# Designing an antibody against a Cerasicoccus CRM domain

A surface that mixes long, charged side chains with histidines and hydrophobic patches poses a chemical problem: a binder must cover the greasy parts while replacing the hydrogen bonds that polar groups lose when water leaves. Here that surface belongs to a CRM domain-containing protein from Cerasicoccus, and the binder is an antibody Fv. All structures and binding changes described are a model's predictions, not experimental observations.

Target sequence: MLTSAEKKKLRGMAQRLPNHAHVGKLGLTDSLVAELELMLKRQQLVKVKFIVDRDAMKAVISDIEQRTTCECVGHVGKTAAFYRAKPKTEAEAK

Starting antibody: VH: QVQLQQSGAELVRPGTSVKVSCKASGYTFTVYSMEWIKQRPGQGLEWIGVIDPDDGETNYNEKFRVKATLTADKSSSTAYMQLSSLTSDDSAVYFCARSLYDYWGQGTLVTVSA VL: DIVMTQAAPSVPVTPGESVSISCRSSKSVYDSFLGNQLFWFLQRPGQSPQVLIYRASERDSGVPDRFSGSGSGTAFTLRISRVEAEDVGVYYCMQTLQLPATFGSGTRLEIK

A model of the two together, with the target as the first chain:
């Protein structure tokens, strides 16, 4: 689980990301989950744009976290960022 | 089957402009950024810039900021690069690639000849 | 700009042997959350570049395991075990930690 300081740092990094995924009227489709999985695997940090109301956005954020095993690091307006740490190895701890 | 299909080769004169297209299929166009890369004959690769096809936001390599203009059309799933004030230094193959760099277009040869 | 240096412009190899290709960056390309932001590409004659390795050591889908990447920070190596004729081409490293993204000058793999 990320600390508040770590989330703040990741939010700052996410502001510069050119990548977006959209959640619109169809919600979090299986196809969109597959695309988010690939992005999280390759980049670990992704941004998602939401075209829904505030209550639906909270529900979809939770759904993304559950289905892709990632953590929302925060949102600004209708855009939220998600991070997935890669499994630790001894080589990467250095 | 993700595919990036680029427009055909261009033979153009110095001082003119050219617009290269890159049509995406097999994935959701607005989910990935589109990047453009230049390769001169016998030379390495140079990153030109990136466009977010959802909102049109761009980031350019300063070397190309005046030379290149990136645009995207969501309705046709097509990204464009316009090169202006062409000189012989602009003769190259130009590639589009989506973010993650897992798929690239086939390249578009631009030849600037007097 | 982060300068990427591939000191060897070409490497001759006999099929079946192993080869290593080096890449150095002028600044660290390591991020504590995102790892080493370094790619390796192969461009075969007449083709587009094809990603082999992302995040310095992760093979892209469908890339044979005789390709491996290692290194961290400013120094990286692509190793090709049991080189095959189909491995001929130019190998590029690229960093994406800072914009503009930058490529190494390339290392051509040539069969003796």
């Amino acid at each position: 689980m990320l600390t508040s300081a770590e989330k703040k740092k990741l939010r700052g990094m996410a502001q510069r990301l050119p990548n977006h995924a959209h959640v619109g009227k169809l919600g979090l489709t299986d196809s969109l989950v597959a695309e988010l999985e690939l992005m999280l695997k390759r980049q670990q940090l992704v941004k998602v744009k939401f075209i829904v109301d505030r209550d639906a956005m909270k529900a979809v954020i939770s759904d993304i976290e559950q289905r892709t095993t990632c953590e929302c690091v925060g949102h600004v307006g209708k855009t939220a960022a998600f991070y997935r740490a890669k499994p630790k190895t001894e080589a990467e701890a250095k | 089957q993700v595919q990036l299909q680029q427009s055909g080769a261009e033979l153009v004169r110095p001082g003119t402009s050219v617009k290269v297209s890159c049509k995406a299929s097999g994935y959701t166009f607005t989910v990935y950024s589109m990047e453009w890369i230049k390769q001169r004959p016998g030379q390495g690769l140079e990153w030109i810039g990136v466009i977010d096809p959802d909102d049109g936001e761009t980031n350019y390599n300063e070397k190309f900021r005046v030379k290149a203009t990136l645009t995207a059309d969501k309705s046709s799933s097509t990204a464009y690069m316009q090169l202006s004030s062409l000189t012989s230094d602009d003769s190259a193959v130009y590639f589009c690639a989506r973010s993650l760099y897992d798929y690239w277009g086939q390249g578009t040869l631009v030849t600037v000849s007097a | 700009d982060i300068v990427m240096t591939q000191a060897a412009p070409s490497v001759p190899v006999t099929p079946g042997e192993s080869v290593s290709i080096s890449c150095r960056s002028s600044k660290s390309v390591y991020d504590s959350f995102l790892g080493n932001q370094l790619f390796w590409f192969l461009q075969r004659p007449g083709q587009s570049p094809q990603v082999l390795i992302y995040r310095a050591s992760e093979r892209d889908s469908g890339v044979p395991d005789r390709f491996s990447g290692s290194g961290s920070g400013t120094a990286f190596t692509l190793r090709i075990s049991r080189v095959e004729a189909e491995d001929v081409g130019v190998y590029y490293c690229m960093q994406t930690l800072q914009l503009p993204a930058t490529f190494g000058s390339g290392t051509r793999l040539e069969i003796k």

Numbering runs sequentially along each chain, not by an antibody convention. Antibody residues are labelled heavy-chain or light-chain. Each mutant is made from, and compared with, the reference: the best design so far, initially the starting antibody.

Mutant 1. Heavy-chain D102E lengthens a residue that only grazes target L38 and R42. Light-chain R55K replaces an arginine that hydrogen-bonds to target Q44 and the backbone of K41 and R42. The pair is predicted to weaken binding greatly and is dropped. The glutamate gains a salt bridge to target R42, but the lysine loses the K41 bond. Arginine's broader hydrogen-bonding head may matter, though neither edit is isolated.

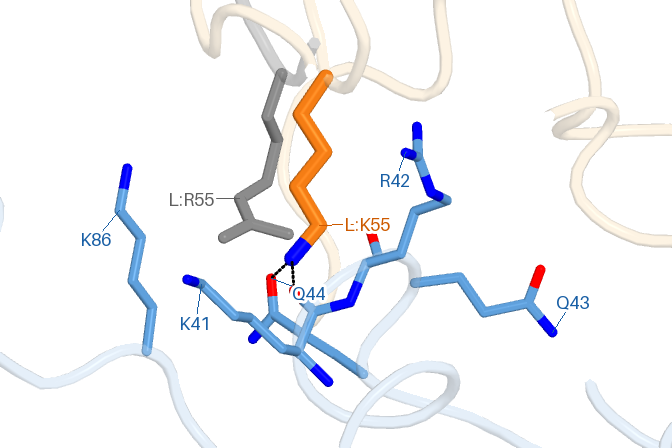
Light-chain R55K near target K41, R42, Q44 and K86, with the old side chain gray, the new one orange and target residues blue. Each close-up shows one of several predicted models, with close polar atoms joined by dashes; the text counts only contacts that most of the models share.

Mutant 2. Light-chain F33V and L34F alter neighbours that rest against target E6, K9, L10 and Y83, and against M13 and Y83, respectively. This mutant is expected to be a much weaker binder and is discarded. The model cannot place it reliably. Valine may be too short, or phenylalanine too bulky, for this patch.

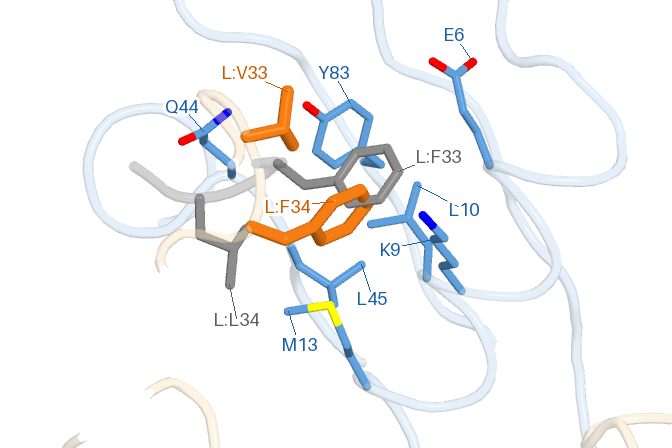
Light-chain F33V and L34F beside target E6, K9, L10, M13 and Y83.

Mutant 3. Heavy-chain S99A removes a hydroxyl bonded to target N19, while light-chain Y54R replaces a ring lying against target R42. Together they are predicted to impair binding severely, so the reference stands. No trustworthy complex emerges. Repulsion from target K41 and R42 is plausible, but the lost hydroxyl could also contribute.

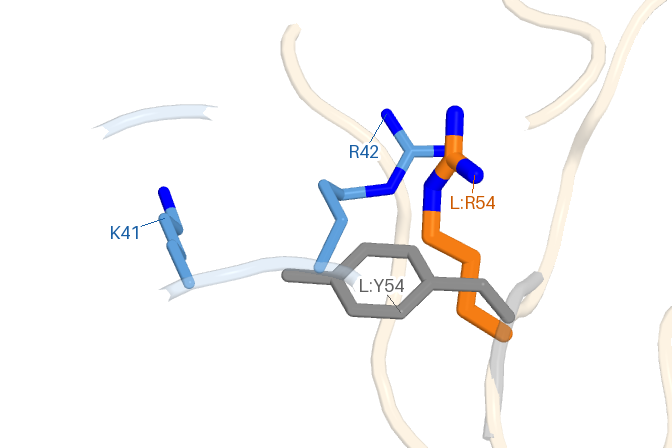
Light-chain Y54R overlaid on the reference pose, near target K41 and R42.

Mutant 4. Light-chain F39W enlarges a residue with no consistent target contact. Binding is predicted to stay about the same, and the edit is not kept. Tryptophan reaches target R42, but the heavy chain trades contacts, losing some with target E35 and M39 and gaining others with H20. These changes may cancel.

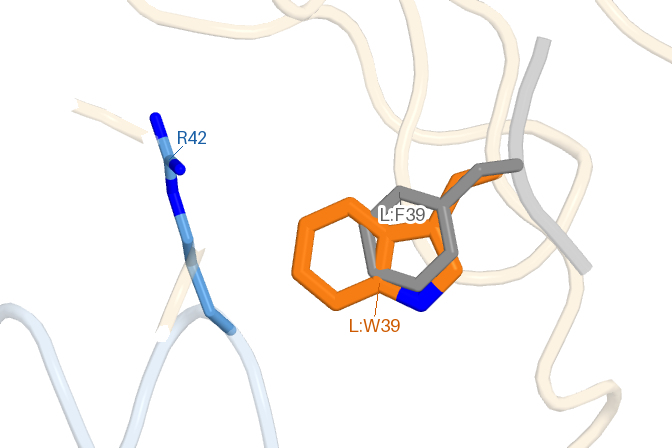
Light-chain F39W beside target R42.

Mutant 5. Light-chain L34V shortens the leucine touching target M13 and Y83, and light-chain R55F replaces the arginine bonded to target K41, R42 and Q44. The combination is predicted to bind far worse and is set aside. Its placement is uncertain, but phenylalanine cannot supply arginine's hydrogen bonds, and valine may underfill the leucine's space.

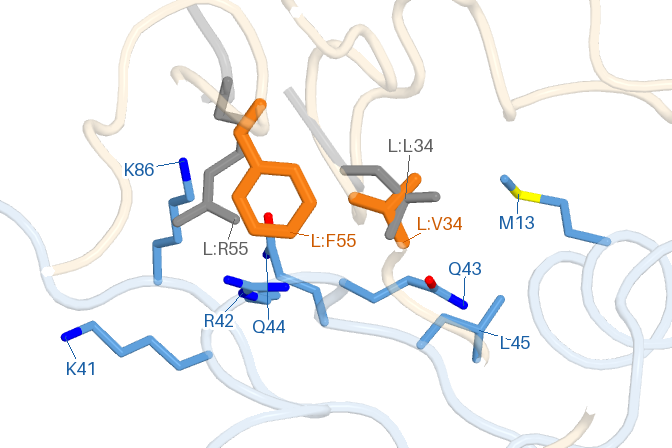
Light-chain L34V and R55F near target M13, K41, R42 and Q44.

Mutant 6. Heavy-chain D102P replaces the aspartate skimming target L38 and R42, and light-chain F33L replaces the ring against target E6, K9, L10 and Y83. These edits are predicted to strengthen binding, and both enter the reference. Proline contacts target L38, while leucine preserves the ring's contacts. The antibody shifts, adding a backbone bond to target H22 and a salt bridge to K49 while losing some E35 contacts. A nonpolar neighbour probably suits L38, although credit cannot be divided.

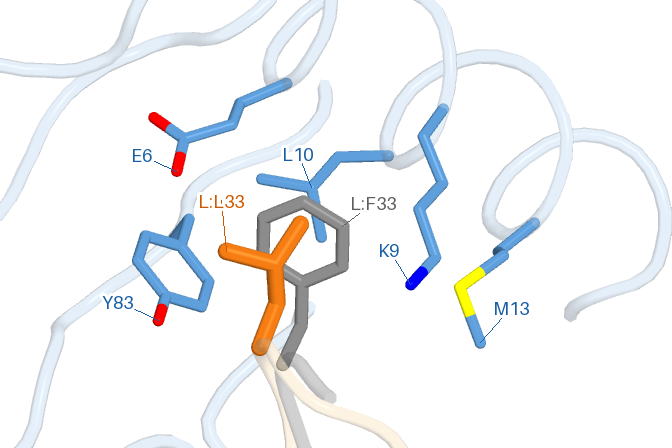
Light-chain F33L among target E6, K9, L10, M13 and Y83.

Mutant 7. Light-chain Q37N shortens a glutamine that touches target Q43 and hydrogen-bonds to its backbone. Predicted binding is essentially unchanged, so glutamine stays. Asparagine makes no lasting contact, suggesting that this bond contributes little or is offset by a new heavy-chain contact with target H22.

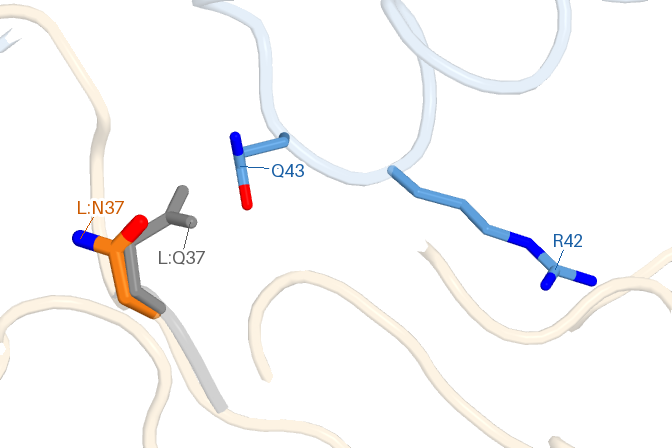
Light-chain Q37N near target R42 and Q43.

Mutant 8. Heavy-chain V31A trims a residue that now engages target H22 through its backbone. The edit is predicted to boost binding and is carried forward. Alanine retains the backbone-to-backbone bond and adds no contact. A smaller side chain may ease the close approach, but the contacts alone do not explain the gain.

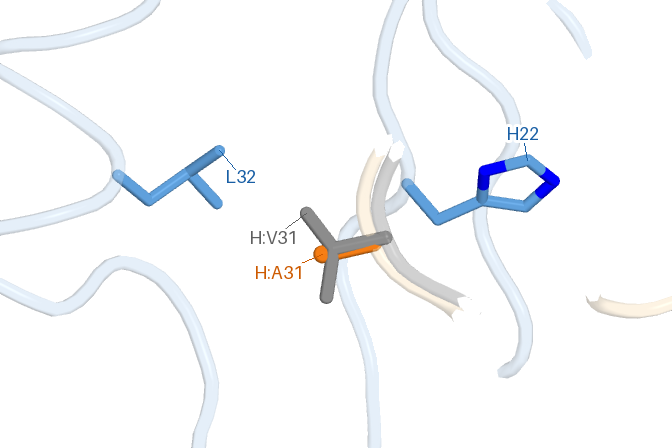
Heavy-chain V31A near target H22 and L32.

Mutant 9. Heavy-chain S33A alters a serine bonded to the backbone of target N19 and H20, and heavy-chain D55T removes a salt bridge to target K49. The result is expected to be a stronger binder and becomes the reference. Alanine keeps the backbone bond to target H20, and threonine rests against K49. Perhaps the lost polar interactions did not repay the cost of shedding water; either edit could be responsible.

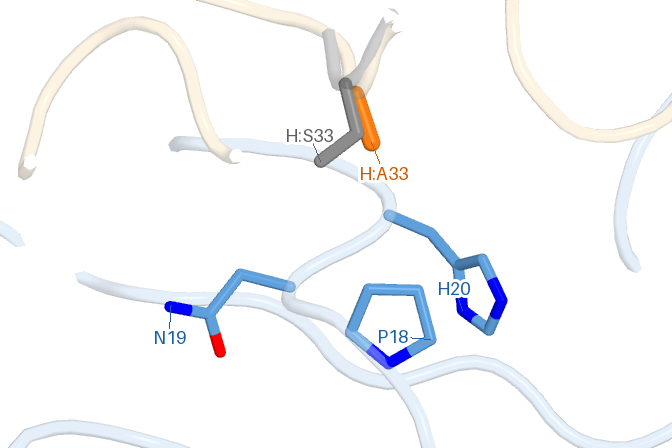
Heavy-chain S33A beside target P18, N19 and H20.

Mutant 10. Light-chain D60W replaces an aspartate salt-bridged to target R42. This is predicted to diminish binding sharply, and aspartate is retained. Tryptophan touches R42 but cannot balance its charge, and heavy-chain backbone bonds to target H20 and R42 disappear. Lost charge pairing and added bulk probably both hurt.

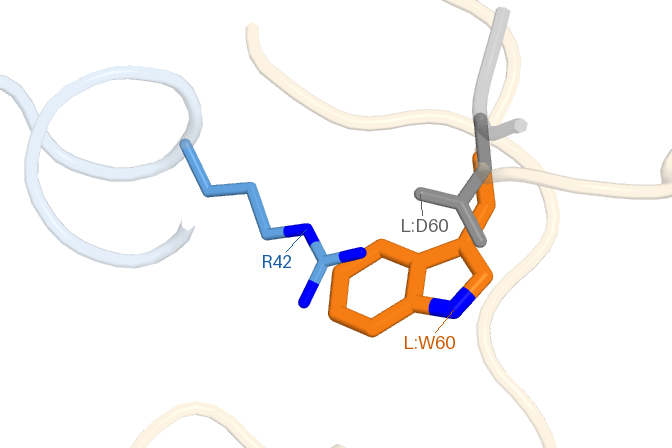
Light-chain D60W beside target R42.

Mutant 11. Heavy-chain P102T changes the proline against target L38, while light-chain L97F enlarges a leucine that just brushes target M13. The mutant is predicted to bind much worse and goes no further. Threonine still meets L38, phenylalanine finds no stable partner, and heavy-chain backbone bonds to target H20 and R42 are lost. Proline may hold its loop in shape, though the phenylalanine could also be disruptive.

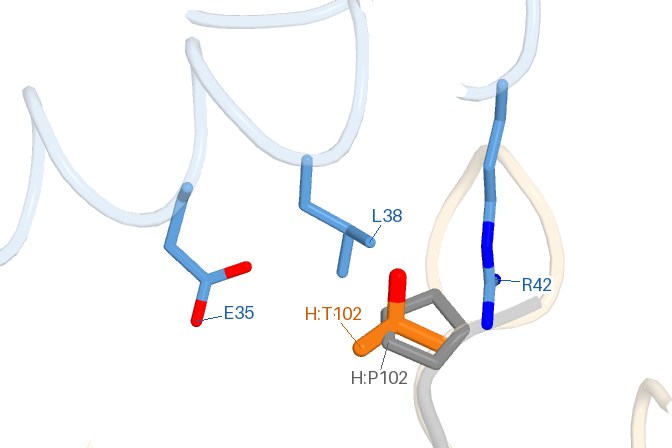
Heavy-chain P102T near target E35, L38 and R42.

Mutant 12. Heavy-chain V50A shrinks a contact with target P18, and heavy-chain S99Y enlarges a residue that now scarcely reaches target H20. They are predicted to impair binding greatly, and neither is kept. Alanine still touches P18, and tyrosine bonds to target H20 and Q43 and contacts M39. However, heavy-chain Y101 loses its backbone bond to target R42, so the new contacts may come at the price of loop distortion.

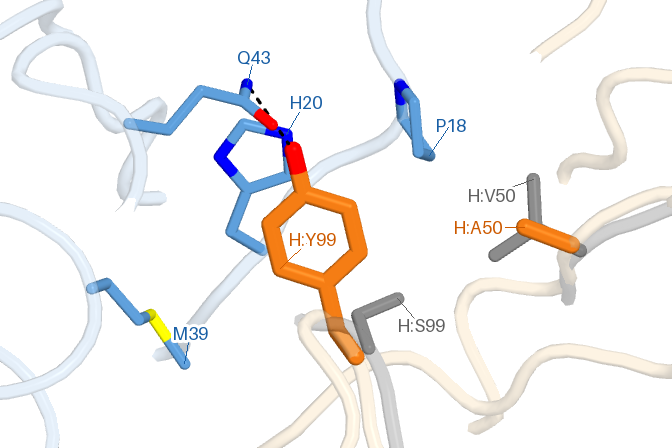
Heavy-chain V50A and S99Y near target P18, H20, M39 and Q43.

Mutant 13. Heavy-chain D54L replaces an aspartate against target H22, and light-chain Y54E replaces the ring against target K41 and R42. Little change in binding is predicted, and the reference remains. Leucine touches target H22 and I51, while glutamate keeps the ring's partners and salt-bridges to K41. The ring seems replaceable by an acid, unless the two edits offset each other.

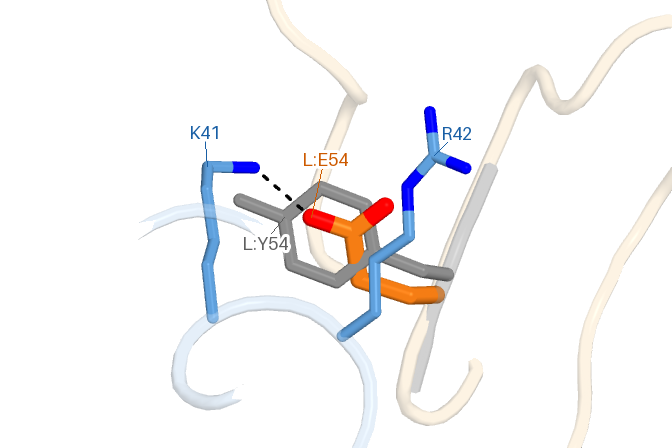
Light-chain Y54E beside target K41 and R42.

Mutant 14. Light-chain L34T alters the leucine now nestled among target M13, Q44 and Y83. It is predicted to weaken binding and is not adopted. Threonine keeps M13 and Y83 but loses Q44, probably filling the site less well. With mutants 2 and 5, this suggests a preference for leucine's shape.

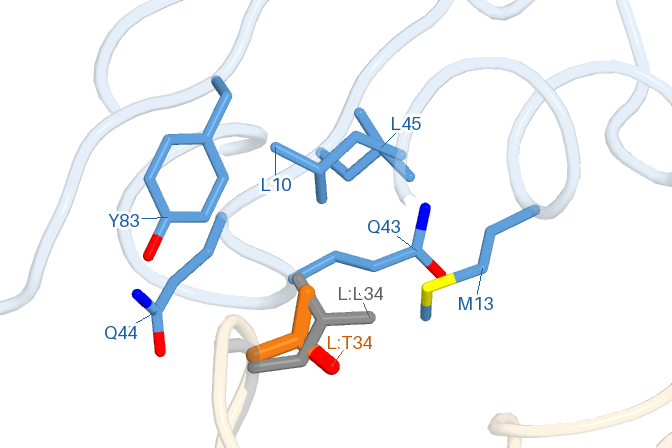
Light-chain L34T near target M13, Q44 and Y83.

Mutant 15. Heavy-chain Y103S removes a ring that lightly touches target E35, and light-chain F39Y adds a hydroxyl to a ring now against target R42. A weaker binder is expected, so both are dropped. Serine has no persistent contact, and tyrosine only skims R42. Reduced packing may explain this, but either edit could cause it.

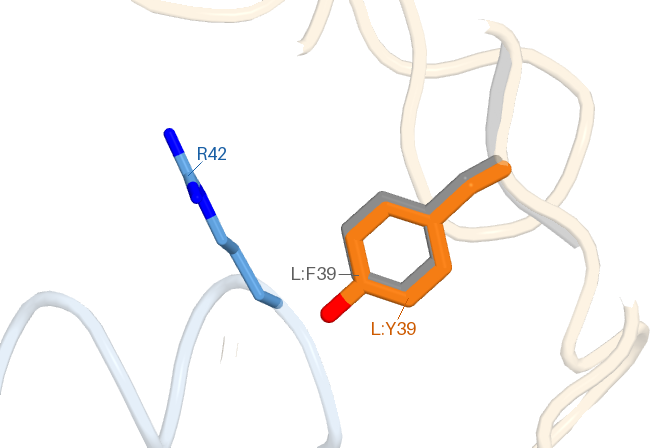
Light-chain F39Y beside target R42.

Mutant 16. Heavy-chain D52Y replaces an aspartate hydrogen-bonded to target N19 and H22, while light-chain R55L replaces the arginine bonded to target Q44 and the K41 backbone. The pair is predicted to diminish binding drastically and is discarded. The model finds no dependable arrangement, possibly because two separate polar anchors are disturbed at once.

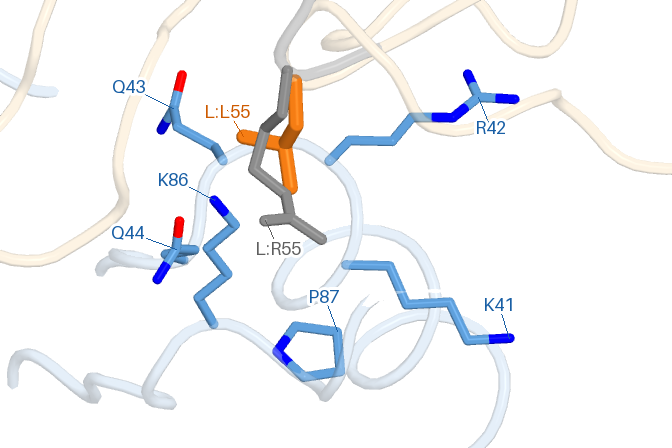
Light-chain R55L overlaid on the reference pose, near target K41, R42 and Q44.

Mutant 17. Heavy-chain Y32S removes a ring lying against target A21, L32, E35 and M39. Alone, it is predicted to weaken binding greatly, and tyrosine stays. Serine only brushes target H20, E35 and M39, and heavy-chain D52 loses its hold on target H22. The ring probably fills a largely hydrophobic hollow and steadies neighbouring contacts.

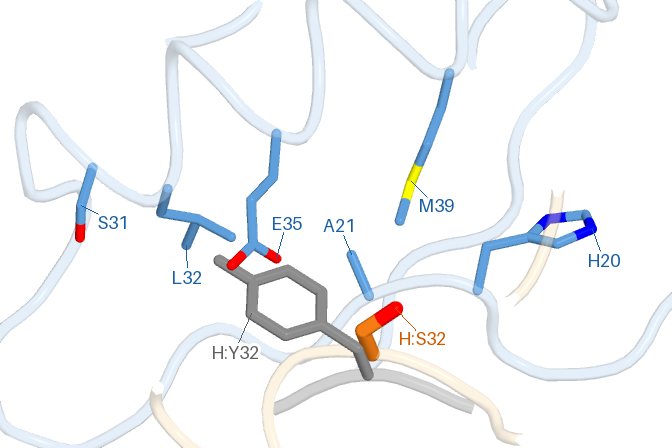
Heavy-chain Y32S near target A21, L32, E35 and M39.

The best design overall is mutant 9, carrying heavy-chain V31A, S33A, D55T and D102P with light-chain F33L. It is predicted to bind far better than the starting antibody, with a confidently modelled interface.

Final antibody: VH: QVQLQQSGAELVRPGTSVKVSCKASGYTFTAYAMEWIKQRPGQGLEWIGVIDPDTGETNYNEKFRVKATLTADKSSSTAYMQLSSLTSDDSAVYFCARSLYPYWGQGTLVTVSA VL: DIVMTQAAPSVPVTPGESVSISCRSSKSVYDSLLGNQLFWFLQRPGQSPQVLIYRASERDSGVPDRFSGSGSGTAFTLRISRVEAEDVGVYYCMQTLQLPATFGSGTRLEIK

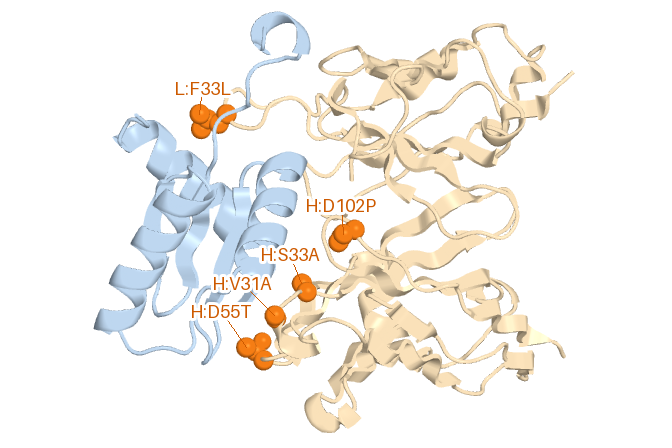
The final complex, with the target pale blue, the antibody pale orange and side chains that differ from the start as orange spheres.

For this target, the predictions favor well-fitted packing around a few polar anchors. Single edits support a large ring at heavy-chain 32 against target L32 and M39, aspartate at light-chain 60 opposite target R42, leucine at light-chain 34 against target M13 and Y83, and a small side chain at heavy-chain 31, whose backbone pairs with target H22.

Paired edits give less certain support to heavy-chain A33 beside target H20, heavy-chain T55 against target K49, heavy-chain P102 against target L38, and light-chain L33 against target L10 and Y83. They also favor keeping heavy-chain D52 and light-chain R55 as hydrogen-bonding partners; every mutant lacking that arginine is predicted to bind far worse, although each has a second edit.

The predictions argue against shrinking heavy-chain Y32 or light-chain L34, putting bulk in place of light-chain D60, and, more tentatively, enlarging heavy-chain S99 or placing positive charge at light-chain 54. They also caution against gaining side-chain contacts at the expense of backbone bonds to target H20 and R42.